Sequence variants of a minibinder against a bacterial MoaD/ThiS family protein

Our target was a bacterial protein of the MoaD/ThiS family, whose members are known as small sulfur carriers. The site of interest spanned a face of its beta sheet, a neighbouring helical stretch and several loops, including the C-terminal tail.

The target sequence was: MQVLVHIPGSLRQYCGGARLVHVECDDASTLACVFERLHADHPGVVERALDEQGKIRQHVNVFVDGESIRAGPKRGLETPLGAGAEVWILPAVSGGCR

The binder, a helical protein of 89 residues, started as: NNMRAHLRYYKELLAAIRQGKPGIKERAHEAFRDLREYGYTREDLLDIADFWREAILRHRRLHDTSGYERNIEALLEALAEIKRELRAE

Here is the predicted structure of the unmutated complex.
Amino acid sequence: MQVLVHIPGSLRQYCGGARLVHVECDDASTLACVFERLHADHPGVVERALDEQGKIRQHVNVFVDGESIRAGPKRGLETPLGAGAEVWILPAVSGGCR
Amino acid sequence: NNMRAHLRYYKELLAAIRQGKPGIKERAHEAFRDLREYGYTREDLLDIADFWREAILRHRRLHDTSGYERNIEALLEALAEIKRELRAE
Repeated sequence: MQVLVHIPGSLRQYCGGARLVHVECDDASTLACVFERLHADHPGVVERALDEQGKIRQHVNVFVDGESIRAGPKRGLETPLGAGAEVWILPAVSGGCR
Repeated sequence: NNMRAHLRYYKELLAAIRQGKPGIKERAHEAFRDLREYGYTREDLLDIADFWREAILRHRRLHDTSGYERNIEALLEALAEIKRELRAE
């Protein structure tokens, strides 16, 4: 299945300026597959979205079909994907804009 | 923590939309001014506006919105205005 990944402006330099990246995963895949495929093609994006343990960094939000993966069942990267899933990588607000 | 601030603003605005409250455009513009004070950059705000647009369109697909369609359209118009203003900067 094809997954559409929305890349935030701050990370686009690490994927050739693309705001959208298409990722091909098997039909029974999870968000982990998306990040594995994204890492293979655009490692700079993944290295800034995930920490050294492979967890989503605190200053990054990930949404699947408009729902934060932090708000629902806490599956993290094991979040299952449906056909036509849309993944958004967005910055989380941190205090102190400087 | 502030990591979900734009979602909080979106959810509050969606509640106002569903309740038929007036001033949705003004509320959206106020929300984005507040998000700028939280430290979101111009590029971040453009991404957030796109995210809000897709979220409200998904809501329209999944729910009976006949009672507040005017408010949904007001939000969509406001997001377009906000993006134009950000791009002109």

All structures and binding outcomes here were predicted by computer, and none was measured. Each variant was compared with the parent sequence, meaning the best design up to that point. At the outset, the binder could not be placed reliably on the target.

Were the binder to take on Gly39Met, in one of its loops, the predicted result would be essentially no change in binding. The methionine found no consistent partner on the target, so the parent sequence stood.

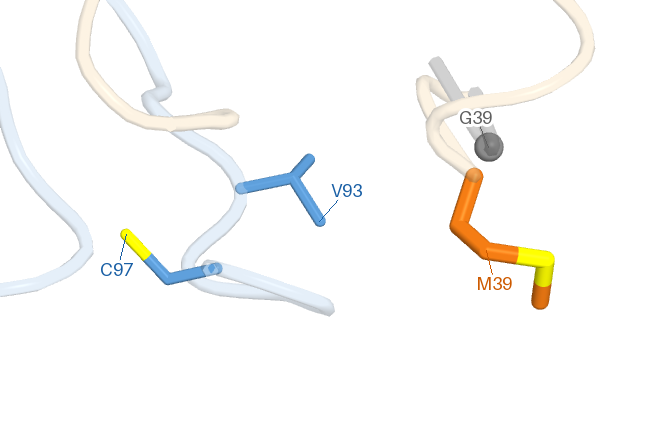
Gly39Met is shown with target Val93 and Cys97, with the old side chain in gray, the new one in orange and target residues in blue. Throughout, dashed lines are the polar contacts of just the one model drawn; some don't hold up in repeat predictions, and the text doesn't count them.

Once Arg58Val was made, in the binder's third helix, the modelled interaction was undermined. Valine suits helices less well than arginine, which may have mattered, but neither version docked clearly enough for contacts to explain it.

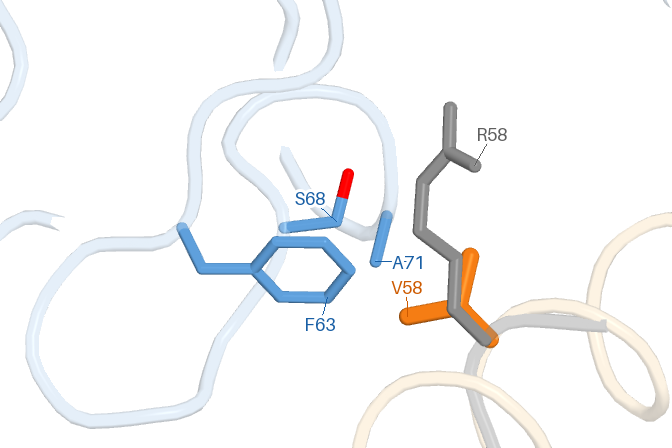
Arg58Val is shown with target Phe63, Ser68 and Ala71, the old binder overlaid on the new pose.

The predicted affinity conferred by Asn2Ser/Tyr40Met/Glu43Val roughly equalled that of the parent sequence. Two loop residues had changed and the third helix had shed a charge, yet the binder's placement remained uncertain.

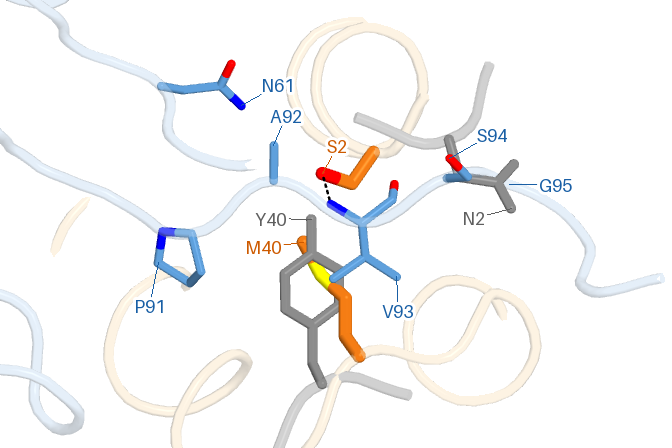
Asn2Ser/Tyr40Met appears with target Asn61 and the stretch from Pro91 to Gly95.

Were the binder to take on Gly39Trp, we would expect little change in binding. Even the largest side chain, set into this loop, left the complex ill defined.

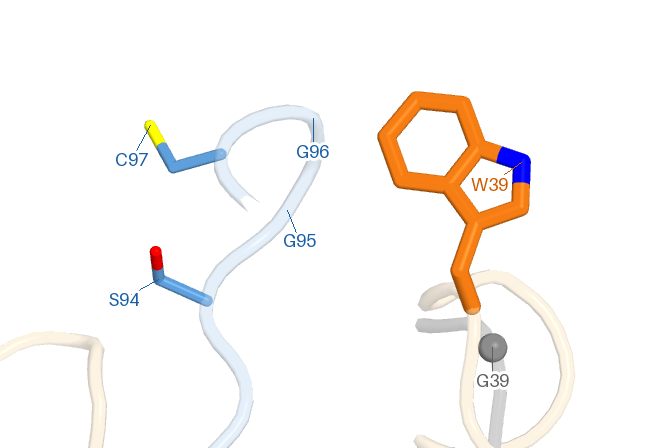
Gly39Trp appears with target Ser94, Gly95, Gly96 and Cys97.

With Asp47Ala/Phe51Leu/Glu54Arg in place, the computed interaction weakened. The third helix had lost two acids and an aromatic ring along one face, but without a dependable structure the cost could not be traced to any one mutation.

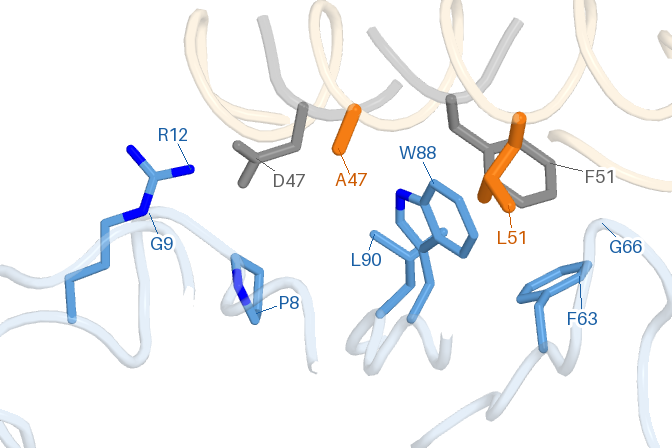
Asp47Ala/Phe51Leu is drawn with target residues including Pro8, Arg12, Phe63 and Trp88.

The affinity predicted for Phe51Tyr trailed that of the parent sequence. Tyrosine adds only a hydroxyl, which is costly to bury without a partner, though the uncertain docking left that explanation a conjecture.

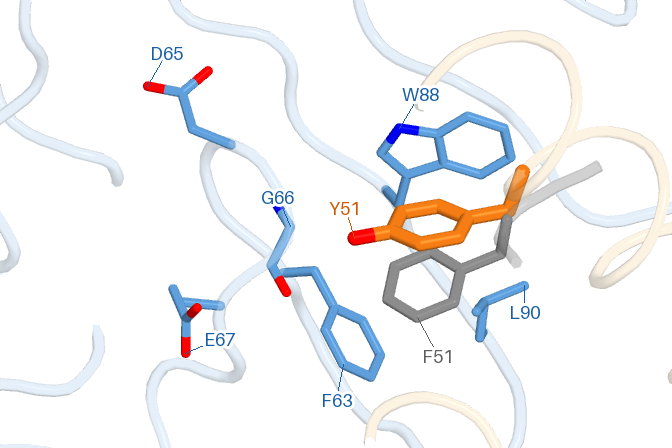
Phe51Tyr is drawn with target residues including Phe63, Gly66, Trp88 and Leu90.

Giving the binder Glu54Met resulted in about the same predicted binding. Trading an acid on the third helix for a flexible, nonpolar chain did not settle the binder onto the target.

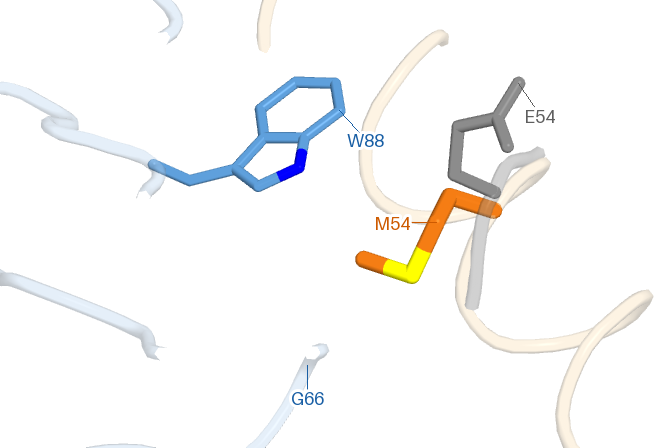
Glu54Met is shown with target Gly66 and Trp88.

Once Met3Ser/Asp47Gln/Arg58Glu was made, the modelled interaction suffered. These mutations shortened a side chain near the N terminus, neutralized one charge on the third helix and reversed another. There were no trustworthy contacts to tell us which mattered, and the starting design remained the parent sequence.

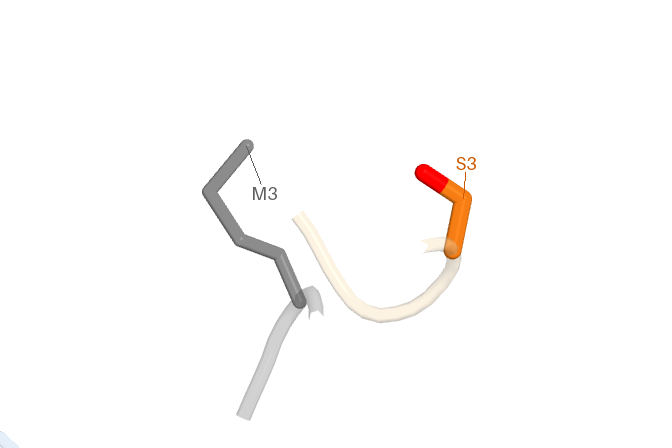
Met3Ser is shown with the old binder overlaid on the new pose and no target residue near enough to draw.

The predicted affinity conferred by Leu7Glu exceeded that of the parent sequence. The binder now adopted a defined position, with Glu7, on its first helix, resting against target Phe63. Glutamate can lay its methylene groups on a ring while offering a polar tip, which plausibly suited this spot better than a wholly nonpolar leucine. This mutation was carried forward.

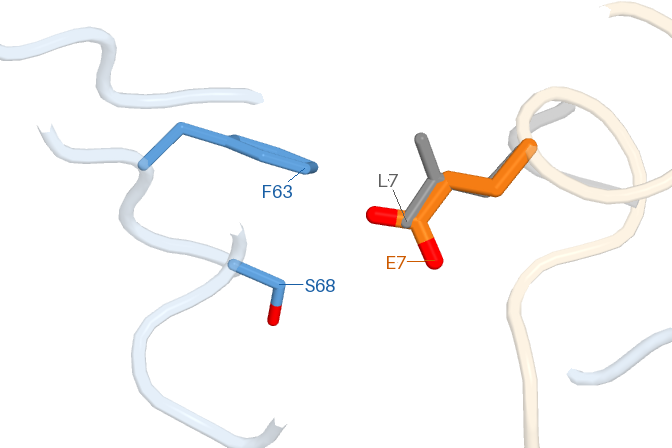
Leu7Glu is shown with target Phe63 and Ser68.

Were this new parent sequence to take on Tyr40Val, the result would be a predicted loss of binding. Both versions of this loop residue lay against target Val93, but with valine the binder shifted. Its Arg58 lost a salt bridge to target Glu86, while two like-charge pairings also disappeared: binder Arg4 with target Arg70, and binder Glu54 with target Glu86. Any relief from those apparently could not make up for the missing ring.

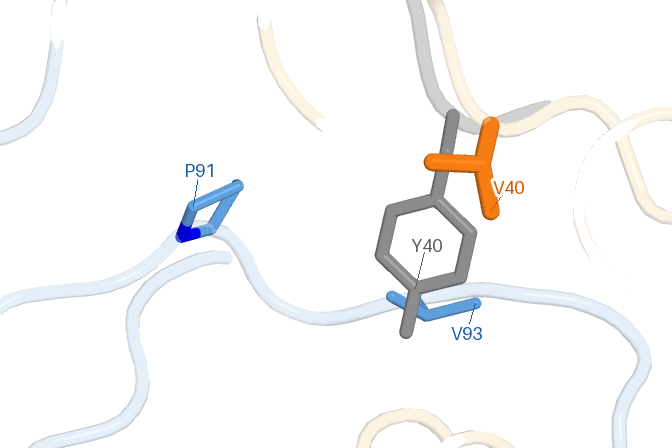
Tyr40Val appears with target Pro91 and Val93.

Once Glu37Asn was made, the computed interaction stayed much as before. This position on the second helix had no lasting contact with the target in either form. Elsewhere, binder Arg4 came to lean on target Arg70, to no evident benefit, and the mutation was not kept.

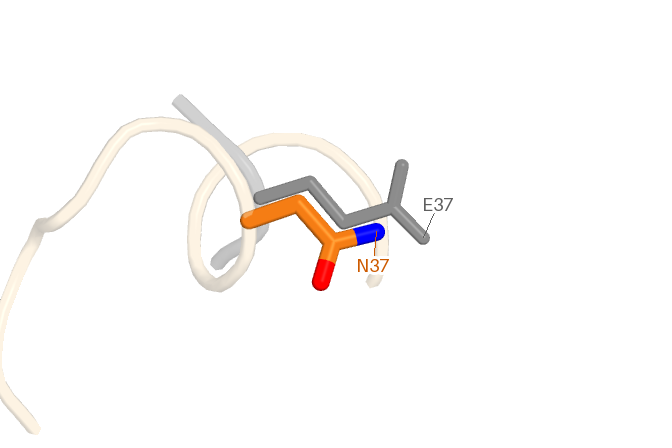
Glu37Asn appears with no target residue close enough to draw.

The affinity expected from Tyr38Glu/Tyr40Leu/Asp50Trp fell below that of the parent sequence. Beforehand, binder Tyr38 and Tyr40 had met Gly95 and Val93, respectively, in the target's tail, while binder Asp50 had touched target Trp88 and formed a salt bridge with target Arg19. Afterwards the binder had no reliable placement. Losing either ring, or the charge pair, could have been responsible.

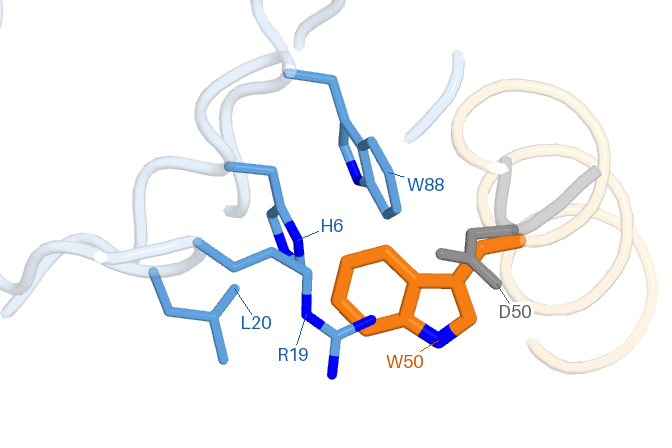
Asp50Trp is drawn with target His6, Arg19, Leu20 and Trp88.

Were the binder to take on Asn1Leu/Glu43Asn/Asp44Tyr, we would expect a large loss of binding. Binder Asn1 had only grazed target Cys97, whereas Glu43 and Asp44, early in the third helix, had sat against target Gly9 and Pro91. The variant no longer docked convincingly. A bulky tyrosine may have crowded the proline, although that mutation was never tested alone.

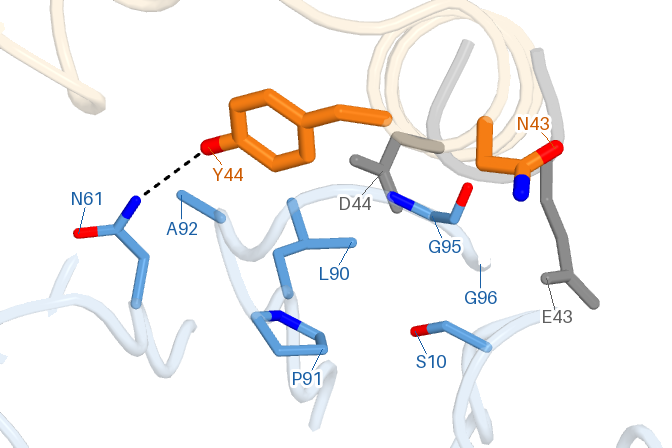
Glu43Asn/Asp44Tyr is drawn with target residues including Ser10, Leu90, Pro91 and Ala92.

Once Phe51Ile was made, the predicted interaction was severely undermined. The binder's phenylalanine had nestled among target Phe63, Gly66, Trp88 and Leu90, a largely hydrophobic patch on the sheet, and with isoleucine the complex lost its definition. Being nonpolar was evidently not enough. A shorter, branched side chain probably could not fill the space as a flat ring did.

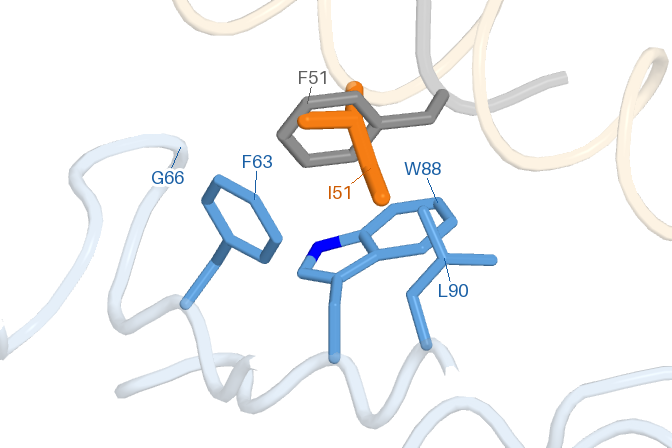
Phe51Ile is shown with target Phe63, Gly66, Trp88 and Leu90.

The modelled affinity conferred by Tyr38Ile/Glu54Met/Arg58His trailed that of the parent sequence. Binder Met54 removed a like-charge pairing with target Glu86 and lay against target Gly66 and Trp88. Binder His58 hydrogen-bonded to the backbone of target Asp65, but lacked arginine's salt bridge. Meanwhile binder Ile38 merely brushed target Val93, the whole binder moved, and its Asp47 left target Pro8. Attractive local contacts, it seems, did not guarantee a better overall fit.

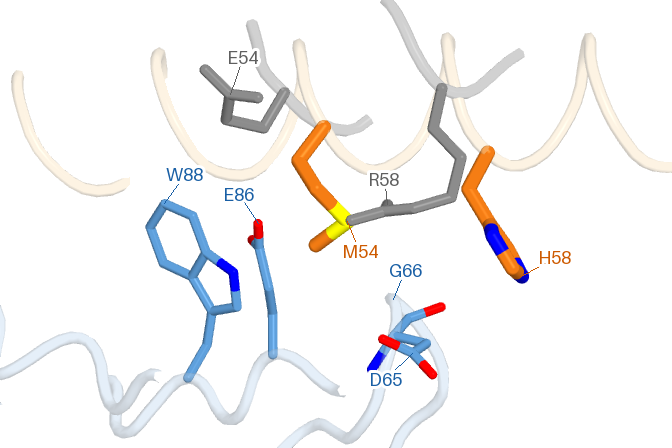
Glu54Met/Arg58His is shown with target Asp65, Gly66, Glu86 and Trp88.

Giving the binder Arg4Ser resulted in a large improvement in predicted binding. The arginine, in the binder's N-terminal loop, had contacted target Ala92 but held its positive charge near target Arg70. Serine only skimmed target Asn61, Val93 and Gly95, so the interest lay in what happened around it. Binder Ala5 gained a backbone-to-backbone hydrogen bond with target Val93, binder Arg8 bonded to the backbone of target Gly95, and binder Tyr38 settled against target Val93.

Removing bulk and repulsion probably let the target's tail lie closer. The gain came even though binder Asp47 lost its contact with target Pro8 and binder Arg58 its salt bridge with target Glu86. Arg4Ser joined Leu7Glu in the parent sequence.

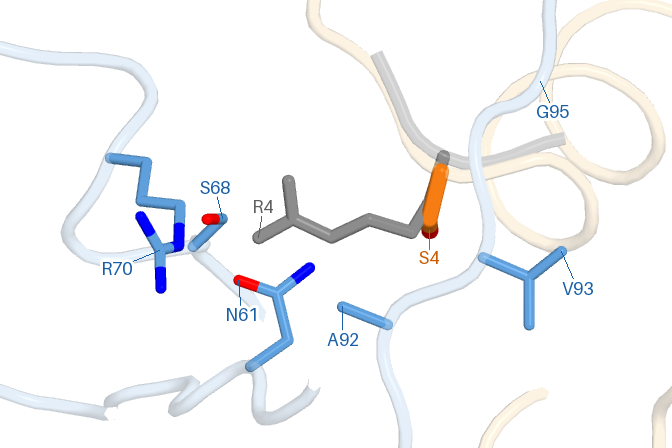
Arg4Ser appears with target residues including Asn61, Arg70, Ala92, Val93 and Gly95.

With Phe51Glu in place, the computed interaction weakened sharply. The ring's contacts with target Phe63, Gly66, Trp88 and Leu90 gave way to an uncertain arrangement. Presumably this patch offered a carboxylate nothing to repay the cost of leaving water.

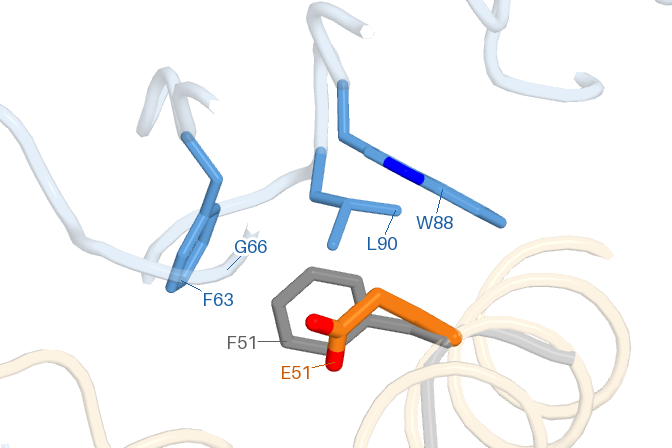
Phe51Glu appears with target Phe63, Gly66, Trp88 and Leu90.

The affinity predicted for Tyr10Phe/Tyr38Met/Glu54Tyr exceeded that of the parent sequence. Binder Glu54 had touched target Trp88 while sitting near the like charge of target Glu86, whereas tyrosine lay against both and reached target Asp65 too. Binder position 10 made no regular target contact before or after, and Met38 kept just a glancing touch on target Val93. Binder Ser4 also closed up to target Ala92, and binder Asp47 regained target Pro8. The neutral ring at 54 was a plausible contributor, but no variant isolated it, and all three mutations were kept together.

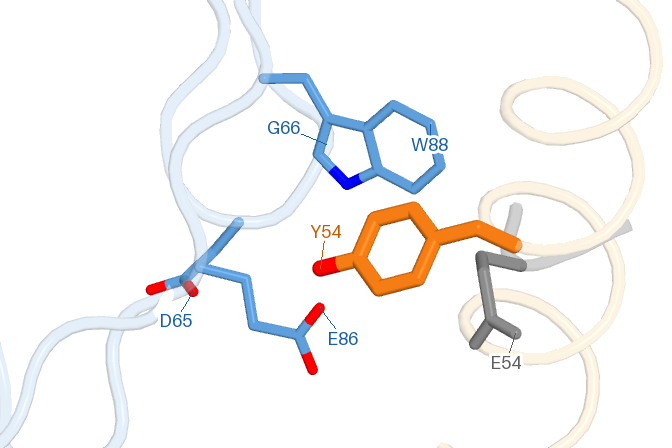
Glu54Tyr is drawn with target Asp65, Gly66, Glu86 and Trp88.

The best design overall therefore carried Arg4Ser/Leu7Glu/Tyr10Phe/Tyr38Met/Glu54Tyr. It was predicted to bind far better than the starting design, through a confidently modelled interface.

Its sequence was: NNMSAHERYFKELLAAIRQGKPGIKERAHEAFRDLREMGYTREDLLDIADFWRYAILRHRRLHDTSGYERNIEALLEALAEIKRELRAE

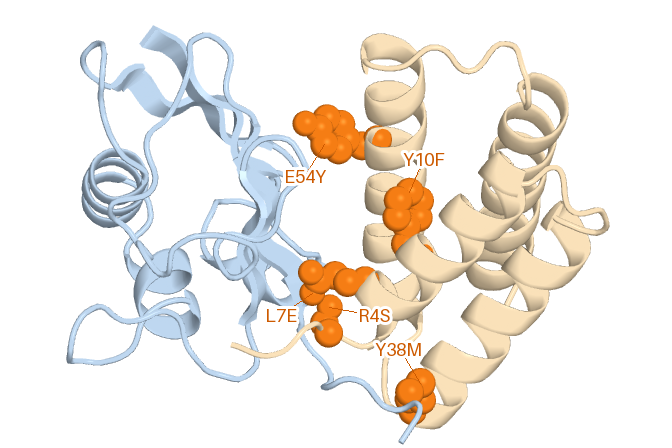
The whole final complex is shown with the target in pale blue, the binder in pale orange and the side chains that differ from the start as orange spheres.

So what did this target want from a binder? On the sheet, the predictions favored a phenylalanine at binder position 51, seated among target Phe63, Trp88 and Leu90. Isoleucine, glutamate and even tyrosine each fared worse there. Around that anchor, binder His6 and Glu7 covered target Phe63, with Glu7 also hydrogen-bonding to target Asn61, while binder Asp50 and Tyr54 flanked target Trp88. Arginine was preferred at 58, where it bonded to the backbone of target Asp65, although its salt bridge appeared dispensable.

Along the target's tail, the predictions favored backbone hydrogen bonds, supplied by binder Met3, Ala5, Arg8 and Tyr40, together with a small, uncharged residue at 4 and a ring at 40 that reached target Pro91 and Val93. The best design also retained Glu43, Asp44 and Asp47, the last forming a salt bridge with target Arg12, though those acids were only ever changed alongside other residues. Substitutions at binder positions 37 and 39 made little difference. The things to avoid, on these predictions, were a long, positive side chain beside target Arg70, a small branched residue at binder position 40 and, above all, giving up the phenylalanine at 51.